The starting design was a nanobody of 112 residues, modelled against a lipocalin-like domain-containing protein from Phycisphaerae.

Target sequence: MLRLRSTVALGLLLALPACTTSFRTSDLDGTWIGRDHTINSRGQSVTSKEIVLQVDDNGLINGTTTWALIDGAGGNDGDAPVAGDTEDIIGVFDATSGEFYLVETEERGFWRGRMLSRDRIQAFLVQSGDKPVAAVVRLQRRTD

Starting nanobody: EVQLVESGGGLVQAGGSLRLSCVASGITIRFYLMAWYRQPPGNERDWVATIWYGDTSYADSVKGRFTVSRDNAKNTLYLQMNSLEPEDTATYYCWDANSKIWGQGTLVTVSS

Co-folded model of the target and the binder:
């Protein structure tokens, strides 16, 4: 015991594997909400956002994204402003890295995101073309 | 199938009030972003108000005069319109962001 205390205790601490935290696929499943700034060709807005994700055991995603105008220029729909909408999405989640990608099925919107914790995610929303938009979106898990 | 049916429109004097209703079937409105739009005679459809969970927002032209609300038990969306002006004359539509379904509309005419 004396030899282990004086000689090996520090070595054992240094030899431990690095703490690696991976997520389970179910950790991204659920409803995620937040408010963020958004920029598009009309200008800047503050929007309320919700992402509903159904994630299977293979990391495949089905769900929706919803946004609602809180303040600012509003959405881009040709000549008229739009103050909210819901889009169907599909995507993939890599639970080992915590990274996920979403695509909107009816629009050109693309989301690149990651889990910050089991209760927080961050994503970039980008859409190019006729209705350009970009945002950094930070969302928390909604507990029901 | 999703159906939205507006009612409560009519003729009202300037300064008056009306409450519009939109009864939904085929969806549970509690979970979805719902909105009111209006189309003035000979003009494009304009956004009026949006409700989503506890969040509401309004076009500048109606802020302080109109209130959107819903009764989840009745699956019904409401628009309370106070201090009506002739410029509020339009056909009013409810809209469901998830299904993209519009109602058939209810006409509001505000006379001076």

Residues are numbered sequentially along each chain, without antibody-specific numbering. Structures and outcomes alike were computed, and none was tested in the laboratory.

The nanobody sat mainly against the target's strands. Its CDR2 loop lay across target residues 48 to 50 and 66 to 69, with polar contacts reaching Arg35 and Arg142. Leu33 of CDR1 rested on the target's Thr66, Ala68 and Gly84, framework Trp47 on its Ala83, and CDR3 against its Asp85 and Thr86.

The first variant changed the binder's Trp52 to Glu. This CDR2 tryptophan had covered the target's Ser48, Lys49, Glu50, Thr66, Trp67 and Ala68. With the mutation, the target was predicted to be held far more weakly, and no reliable arrangement of the complex emerged. Glutamate probably failed to replace the ring's broad surface while bringing negative charge close to the target's Glu50.

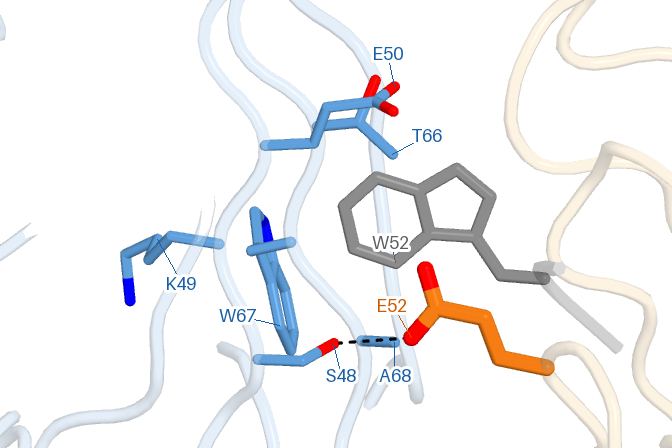
Trp52 to Glu beside target residues 48 to 50 and 66 to 68, with the old side chain in gray, the new in orange and the target in blue. Here and below, any dashes link polar atoms that lie close in one sampled model; the text counts only contacts that most of the models share.

Next came Ala97 to Ser in CDR3, where the alanine had leaned on the target's Asp85. According to the prediction, this made the binder better at holding the target, and the variant became the best design so far. Serine kept the contact and added a hydrogen bond to the target's Thr86, suggesting that a small hydroxyl group suited this polar spot.

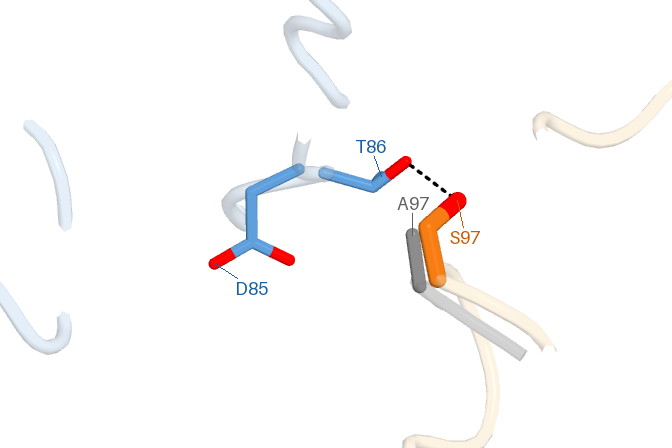
Ala97 to Ser, with the target's Asp85 and Thr86.

Tyr53 to Glu in CDR2 was then paired with Lys100 to Leu in CDR3. The tyrosine had hydrogen-bonded to the target's Glu50 and rested on Arg142; the lysine had formed a salt bridge with Asp85 and a hydrogen bond to the Thr86 backbone. The pair sharply reduced predicted binding and left the binder's placement uncertain. Either could have been responsible, since glutamate risked repelling Glu50 and leucine could make neither of the lysine's polar interactions.

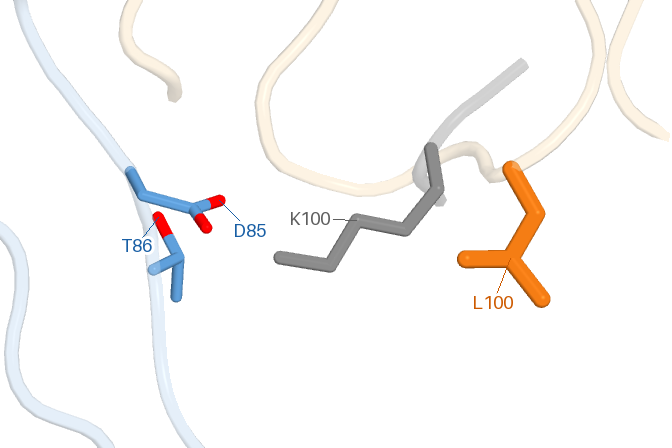
Lys100 to Leu, laid onto the earlier design's pose near the target's Asp85 and Thr86.

In CDR1, Phe31 to Tyr altered a residue with no consistent target contact. The computed effect on binding, judged against the best design so far, was roughly neutral, and the mutation was set aside. Tyrosine made no lasting contact either, so its hydroxyl apparently found no partner on the target.

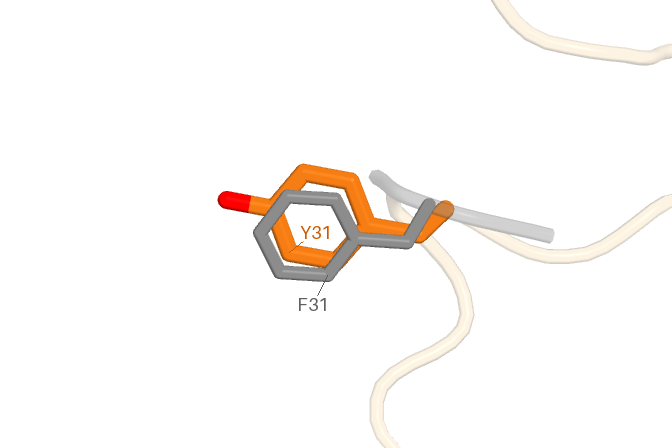
Phe31 to Tyr, with no target residue near enough to be drawn.

Another variant combined Leu33 to Pro with Thr50 to Asp. The leucine had nestled against the target's Thr66, Ala68 and Gly84, while the CDR2 threonine only grazed Ala83. Once these mutations were made, the binder was expected to grip far more loosely, and it could not be placed with confidence. Proline may have distorted the backbone, or aspartate may have been poorly tolerated beside a nonpolar residue.

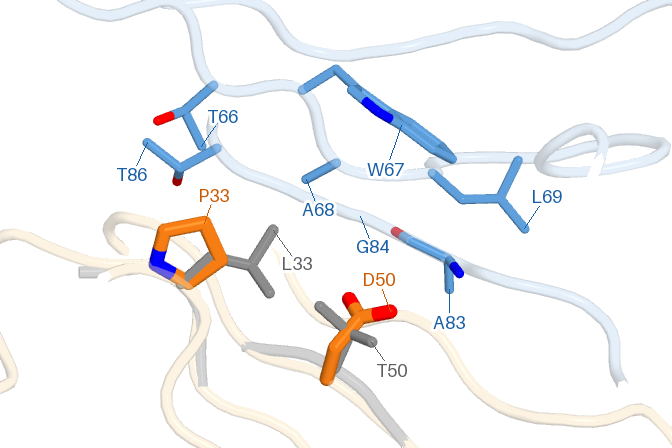
Leu33 to Pro and Thr50 to Asp, laid onto the earlier design's pose near the target's Thr66, Ala68, Ala83 and Gly84.

Leu33 to Tyr, Tyr53 to Lys and Ser97 to Asn were tried together. The original residues had touched, respectively, the target's Thr66, Ala68 and Gly84; Glu50 and Arg142; and Asp85 and Thr86. What the mutations did, in the prediction, was greatly reduce binding, leaving no dependable structure. Crowding at positions 33 or 97 was plausible, as was loss of the ring at 53, but the causes could not be separated.

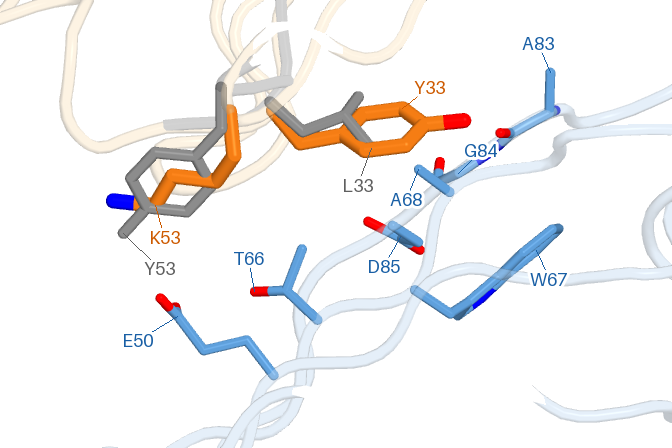
Leu33 to Tyr and Tyr53 to Lys, laid onto the earlier design's pose near the target's Glu50, Thr66, Ala68 and Gly84.

Ser57 to Asp replaced a CDR2 residue that hydrogen-bonded to the backbone of the target's Leu69. With this mutation alone, the target was predicted to be held much more weakly, with no settled binding position. Aspartate normally cannot donate a side-chain hydrogen bond as serine can, and its charge may also have been unwelcome near the target's Asp71.

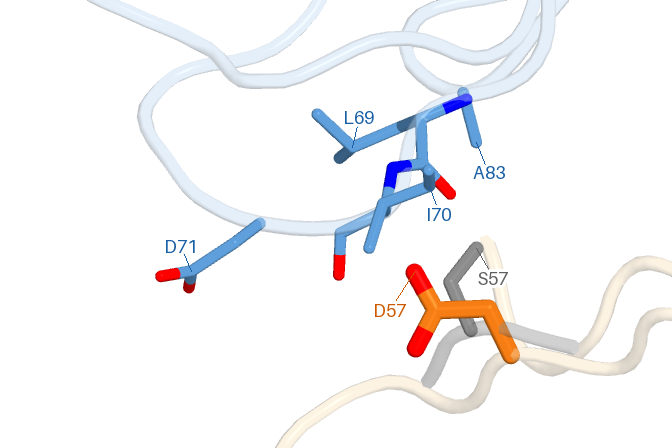
Ser57 to Asp, with the target's Leu69, Ile70, Asp71 and Ala83.

Phe31 to Tyr returned, now with Trp52 to Phe. Phe31 had lacked a regular partner, whereas Trp52 had spanned target residues 48 to 50 and 66 to 68. The prediction was that the pair made the binder better at holding the target, and both were carried forward. Phe52 rested on the target's Glu50, Thr66 and Ala68, Tyr31 reached Arg142, and the binder's Tyr53 gained contact with the target's Ile33. Since Tyr31 alone had been neutral, the smaller ring at 52 probably allowed a better fit, alone or in cooperation with it.

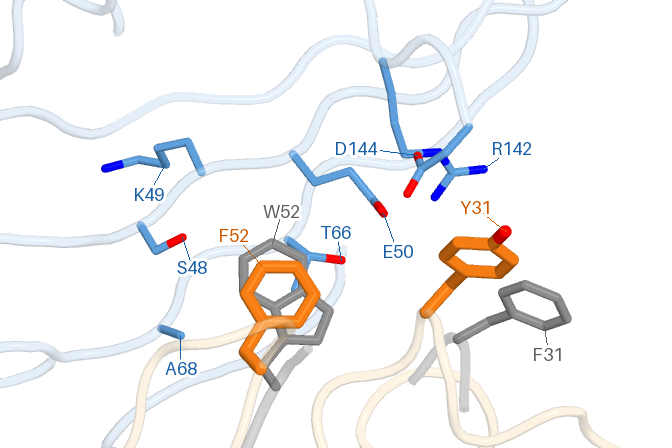
Trp52 to Phe and Phe31 to Tyr, with target residues including Glu50, Thr66, Ala68 and Arg142.

On this new background, Leu33 to Tyr was combined with Ser97 to Tyr. The leucine had lain against the target's Thr66, Ala68 and Gly84, and the serine against Asp85 and Thr86. These mutations severely reduced modelled binding, and no trustworthy complex was obtained. Both put large rings where smaller side chains already met the target, so either may have forced the surfaces apart.

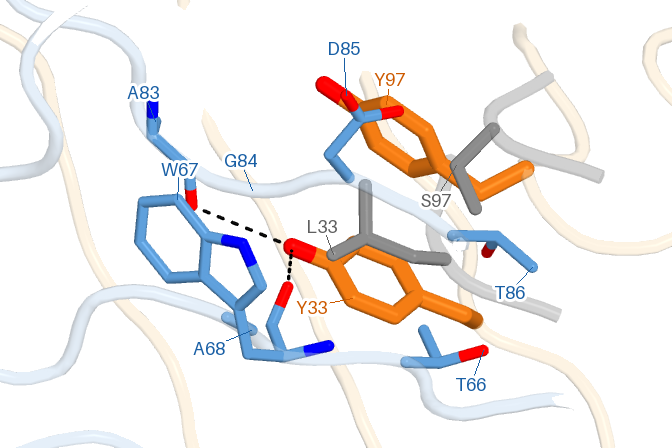
Leu33 to Tyr and Ser97 to Tyr, with the target's Thr66 to Ala68 and Ala83 to Thr86.

Thr50 to Trp and Asp55 to Leu followed, both in CDR2. The threonine had just brushed the target's Ala83; the aspartate had formed a salt bridge with Arg35, hydrogen-bonded to Ser48 and touched Ile70. The predicted effect on binding was a large reduction, with the binder's position unresolved. Leucine could supply neither polar interaction, and tryptophan may have been too bulky.

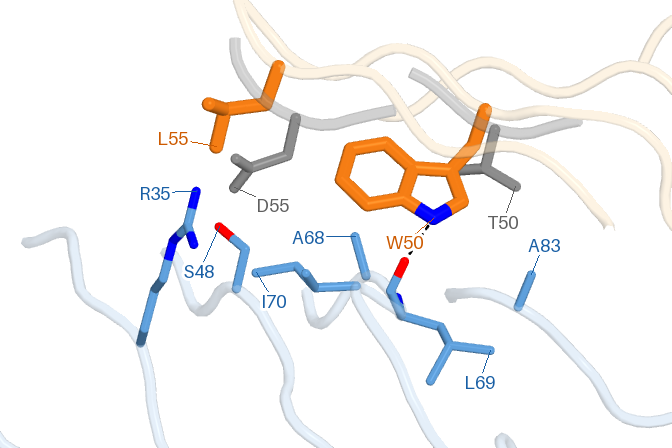
Thr50 to Trp and Asp55 to Leu, with target residues including Arg35, Ser48, Ile70 and Ala83.

Tyr32 to Arg in CDR1 and Gly54 to Glu in CDR2 changed two residues that had no persistent contact with the target. With both in place, the binder was expected to grip far more tightly, and this became the best design so far. Neither new side chain engaged the target consistently, although Phe52 picked up the target's Lys49. The contacts did not explain so large a gain; altered loop shape or longer-range electrostatics might have contributed.

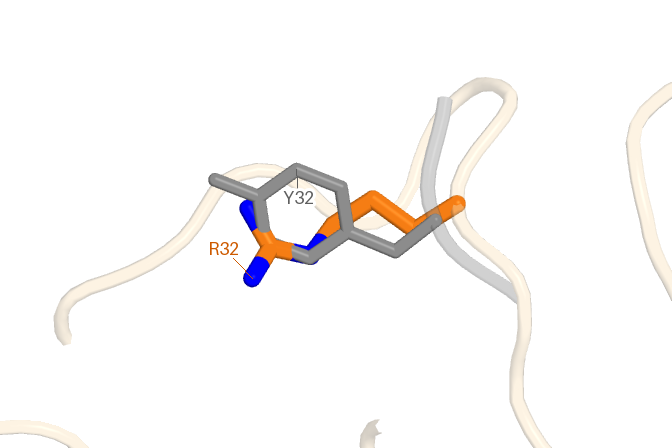
Tyr32 to Arg, with no target residue within drawing range.

Met34 to Leu in CDR1, Ser57 to Asn in CDR2 and Ser99 to Glu in CDR3 came next. Only Ser57 had a regular target partner, the Leu69 backbone. What these mutations did was boost predicted binding, and all were kept. Asn57 preserved the hydrogen bond, consistent with a preference for a neutral donor where aspartate had fared badly. Leu34 and Glu99 made no stable contacts, while Tyr31 now reached the target's Asp144. No single mutation could be credited.

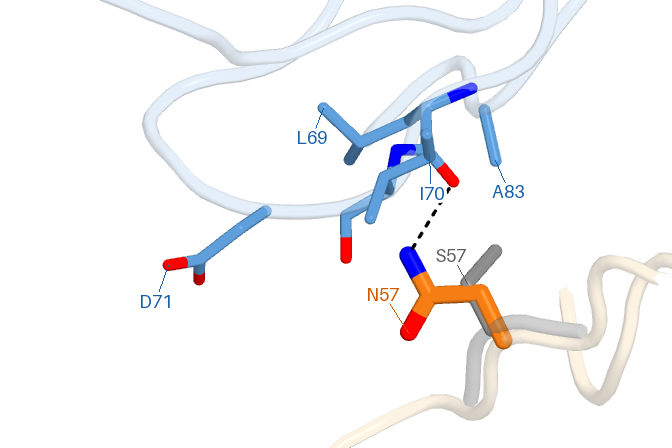
Ser57 to Asn, with the target's Leu69, Ile70, Asp71 and Ala83.

Phe52 to Glu was then joined by Tyr53 to His. The phenylalanine had covered target residues 48 to 50, Thr66 and Ala68; the tyrosine had touched the target's Ile33 and hydrogen-bonded to Glu50 and Arg142. The target was predicted to be held far more weakly, and the complex lacked a convincing structure. Glutamate at 52 had already been damaging alone and was the likely cause, leaving histidine's effect unknown.

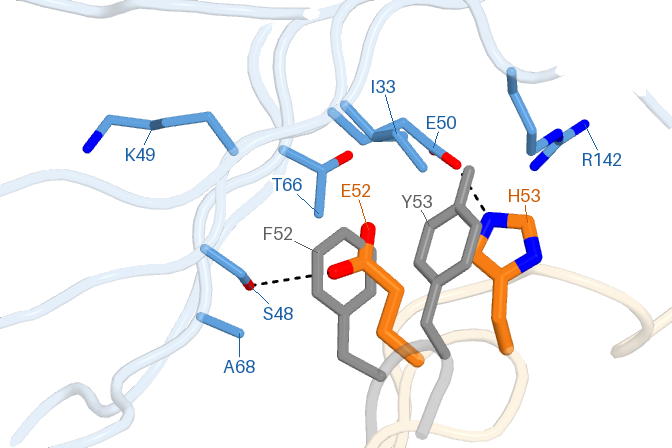
Phe52 to Glu and Tyr53 to His, with target residues including Ile33, Glu50, Thr66 and Arg142.

Another variant carried Tyr31 to Trp, Tyr53 to Leu and, in CDR3, Asn98 to Leu. Tyr31 had rested on the target's Arg142 and hydrogen-bonded to Asp144, Tyr53 had engaged Ile33, Glu50 and Arg142, and Asn98 had skimmed Thr86. According to the prediction, the binder became much worse at holding the target. Trp31 still lay against Arg142 and Asp144 but without the hydrogen bond, Leu53 kept only Ile33, and Leu98 lightly touched Thr64 and Thr86. Losing the tyrosines' hydrogen bonds was a plausible explanation.

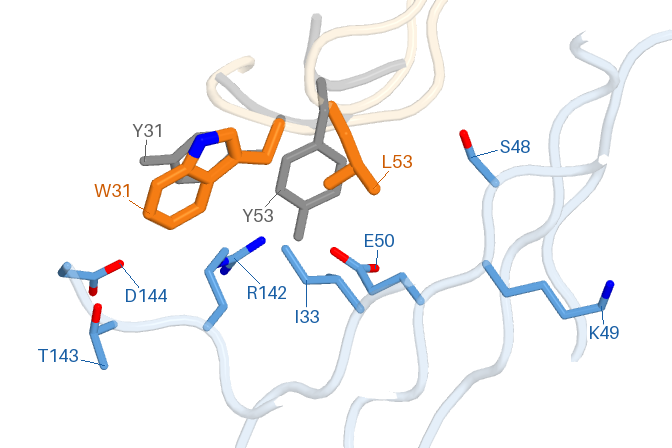
Tyr53 to Leu and Tyr31 to Trp, with target residues including Ile33, Glu50, Arg142 and Asp144.

Arg30 to Asp in CDR1 was paired with Ser97 to Asp. The arginine had made glancing contact with the target's Asp144, and the serine had touched Asp85 and hydrogen-bonded to Thr86. In this binder, the pair reduced predicted binding and was not kept. Asp30 had no regular contact. Asp97 hydrogen-bonded to both the side chain and backbone of Thr86 but sat close to the like-charged Asp85, which the binder's Trp95 no longer touched. Repulsion may have outweighed the extra bond, although the change at 30 could also have mattered.

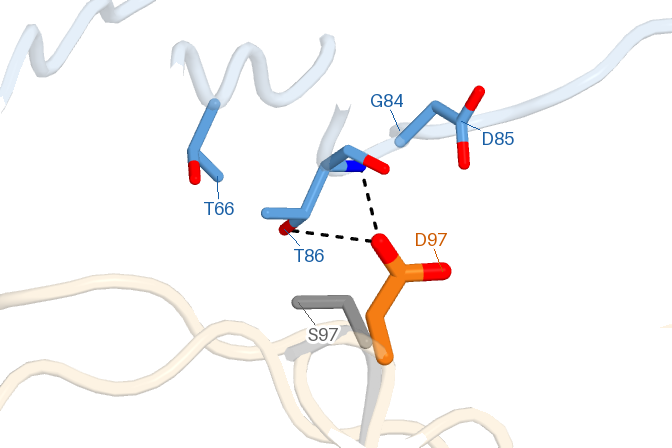
Ser97 to Asp, with the target's Thr66, Gly84, Asp85 and Thr86.

The best design overall carried Phe31 to Tyr, Tyr32 to Arg, Met34 to Leu, Trp52 to Phe, Gly54 to Glu, Ser57 to Asn, Ala97 to Ser and Ser99 to Glu. It was predicted to bind far better than the starting nanobody, with a confidently modelled interface.

Final nanobody: EVQLVESGGGLVQAGGSLRLSCVASGITIRYRLLAWYRQPPGNERDWVATIFYEDTNYADSVKGRFTVSRDNAKNTLYLQMNSLEPEDTATYYCWDSNEKIWGQGTLVTVSS

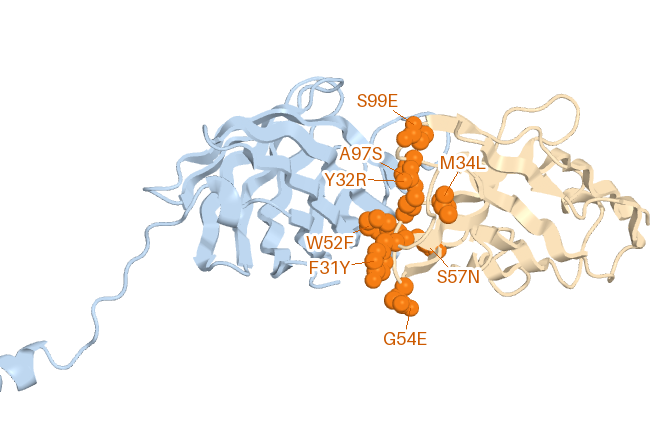
The final complex, with the target in pale blue, the binder in pale orange and side chains differing from the start as orange spheres.

For this target, the predictions favored a nonpolar core of moderate size: binder Phe52 over the target's Glu50, Thr66 and Ala68, Leu33 over Thr66, Gly84 and Asp85, and Trp47 on Ala83. Around it they favored matched polar partners, with tyrosines at 31 and 53 facing the target's Asp144, Arg142 and Glu50, Asp55 pairing with Arg35, and a neutral donor at 57 for the Leu69 backbone. At the target's Asp85 and Thr86, the preferred design placed Trp95, a small hydroxyl at 97 and a positive charge at 100. Arg32 with Glu54 was also favored, for reasons that remained unclear.

The clearest choices to avoid were glutamate at 52 and aspartate at 57, each of which undermined predicted binding on its own. Less certainly, because they were tested only in combination, the predictions disfavored bulky rings at 33, 50 and 97, proline at 33, negative charge at 50 or 97, and replacement of Tyr53, Asp55 or Lys100.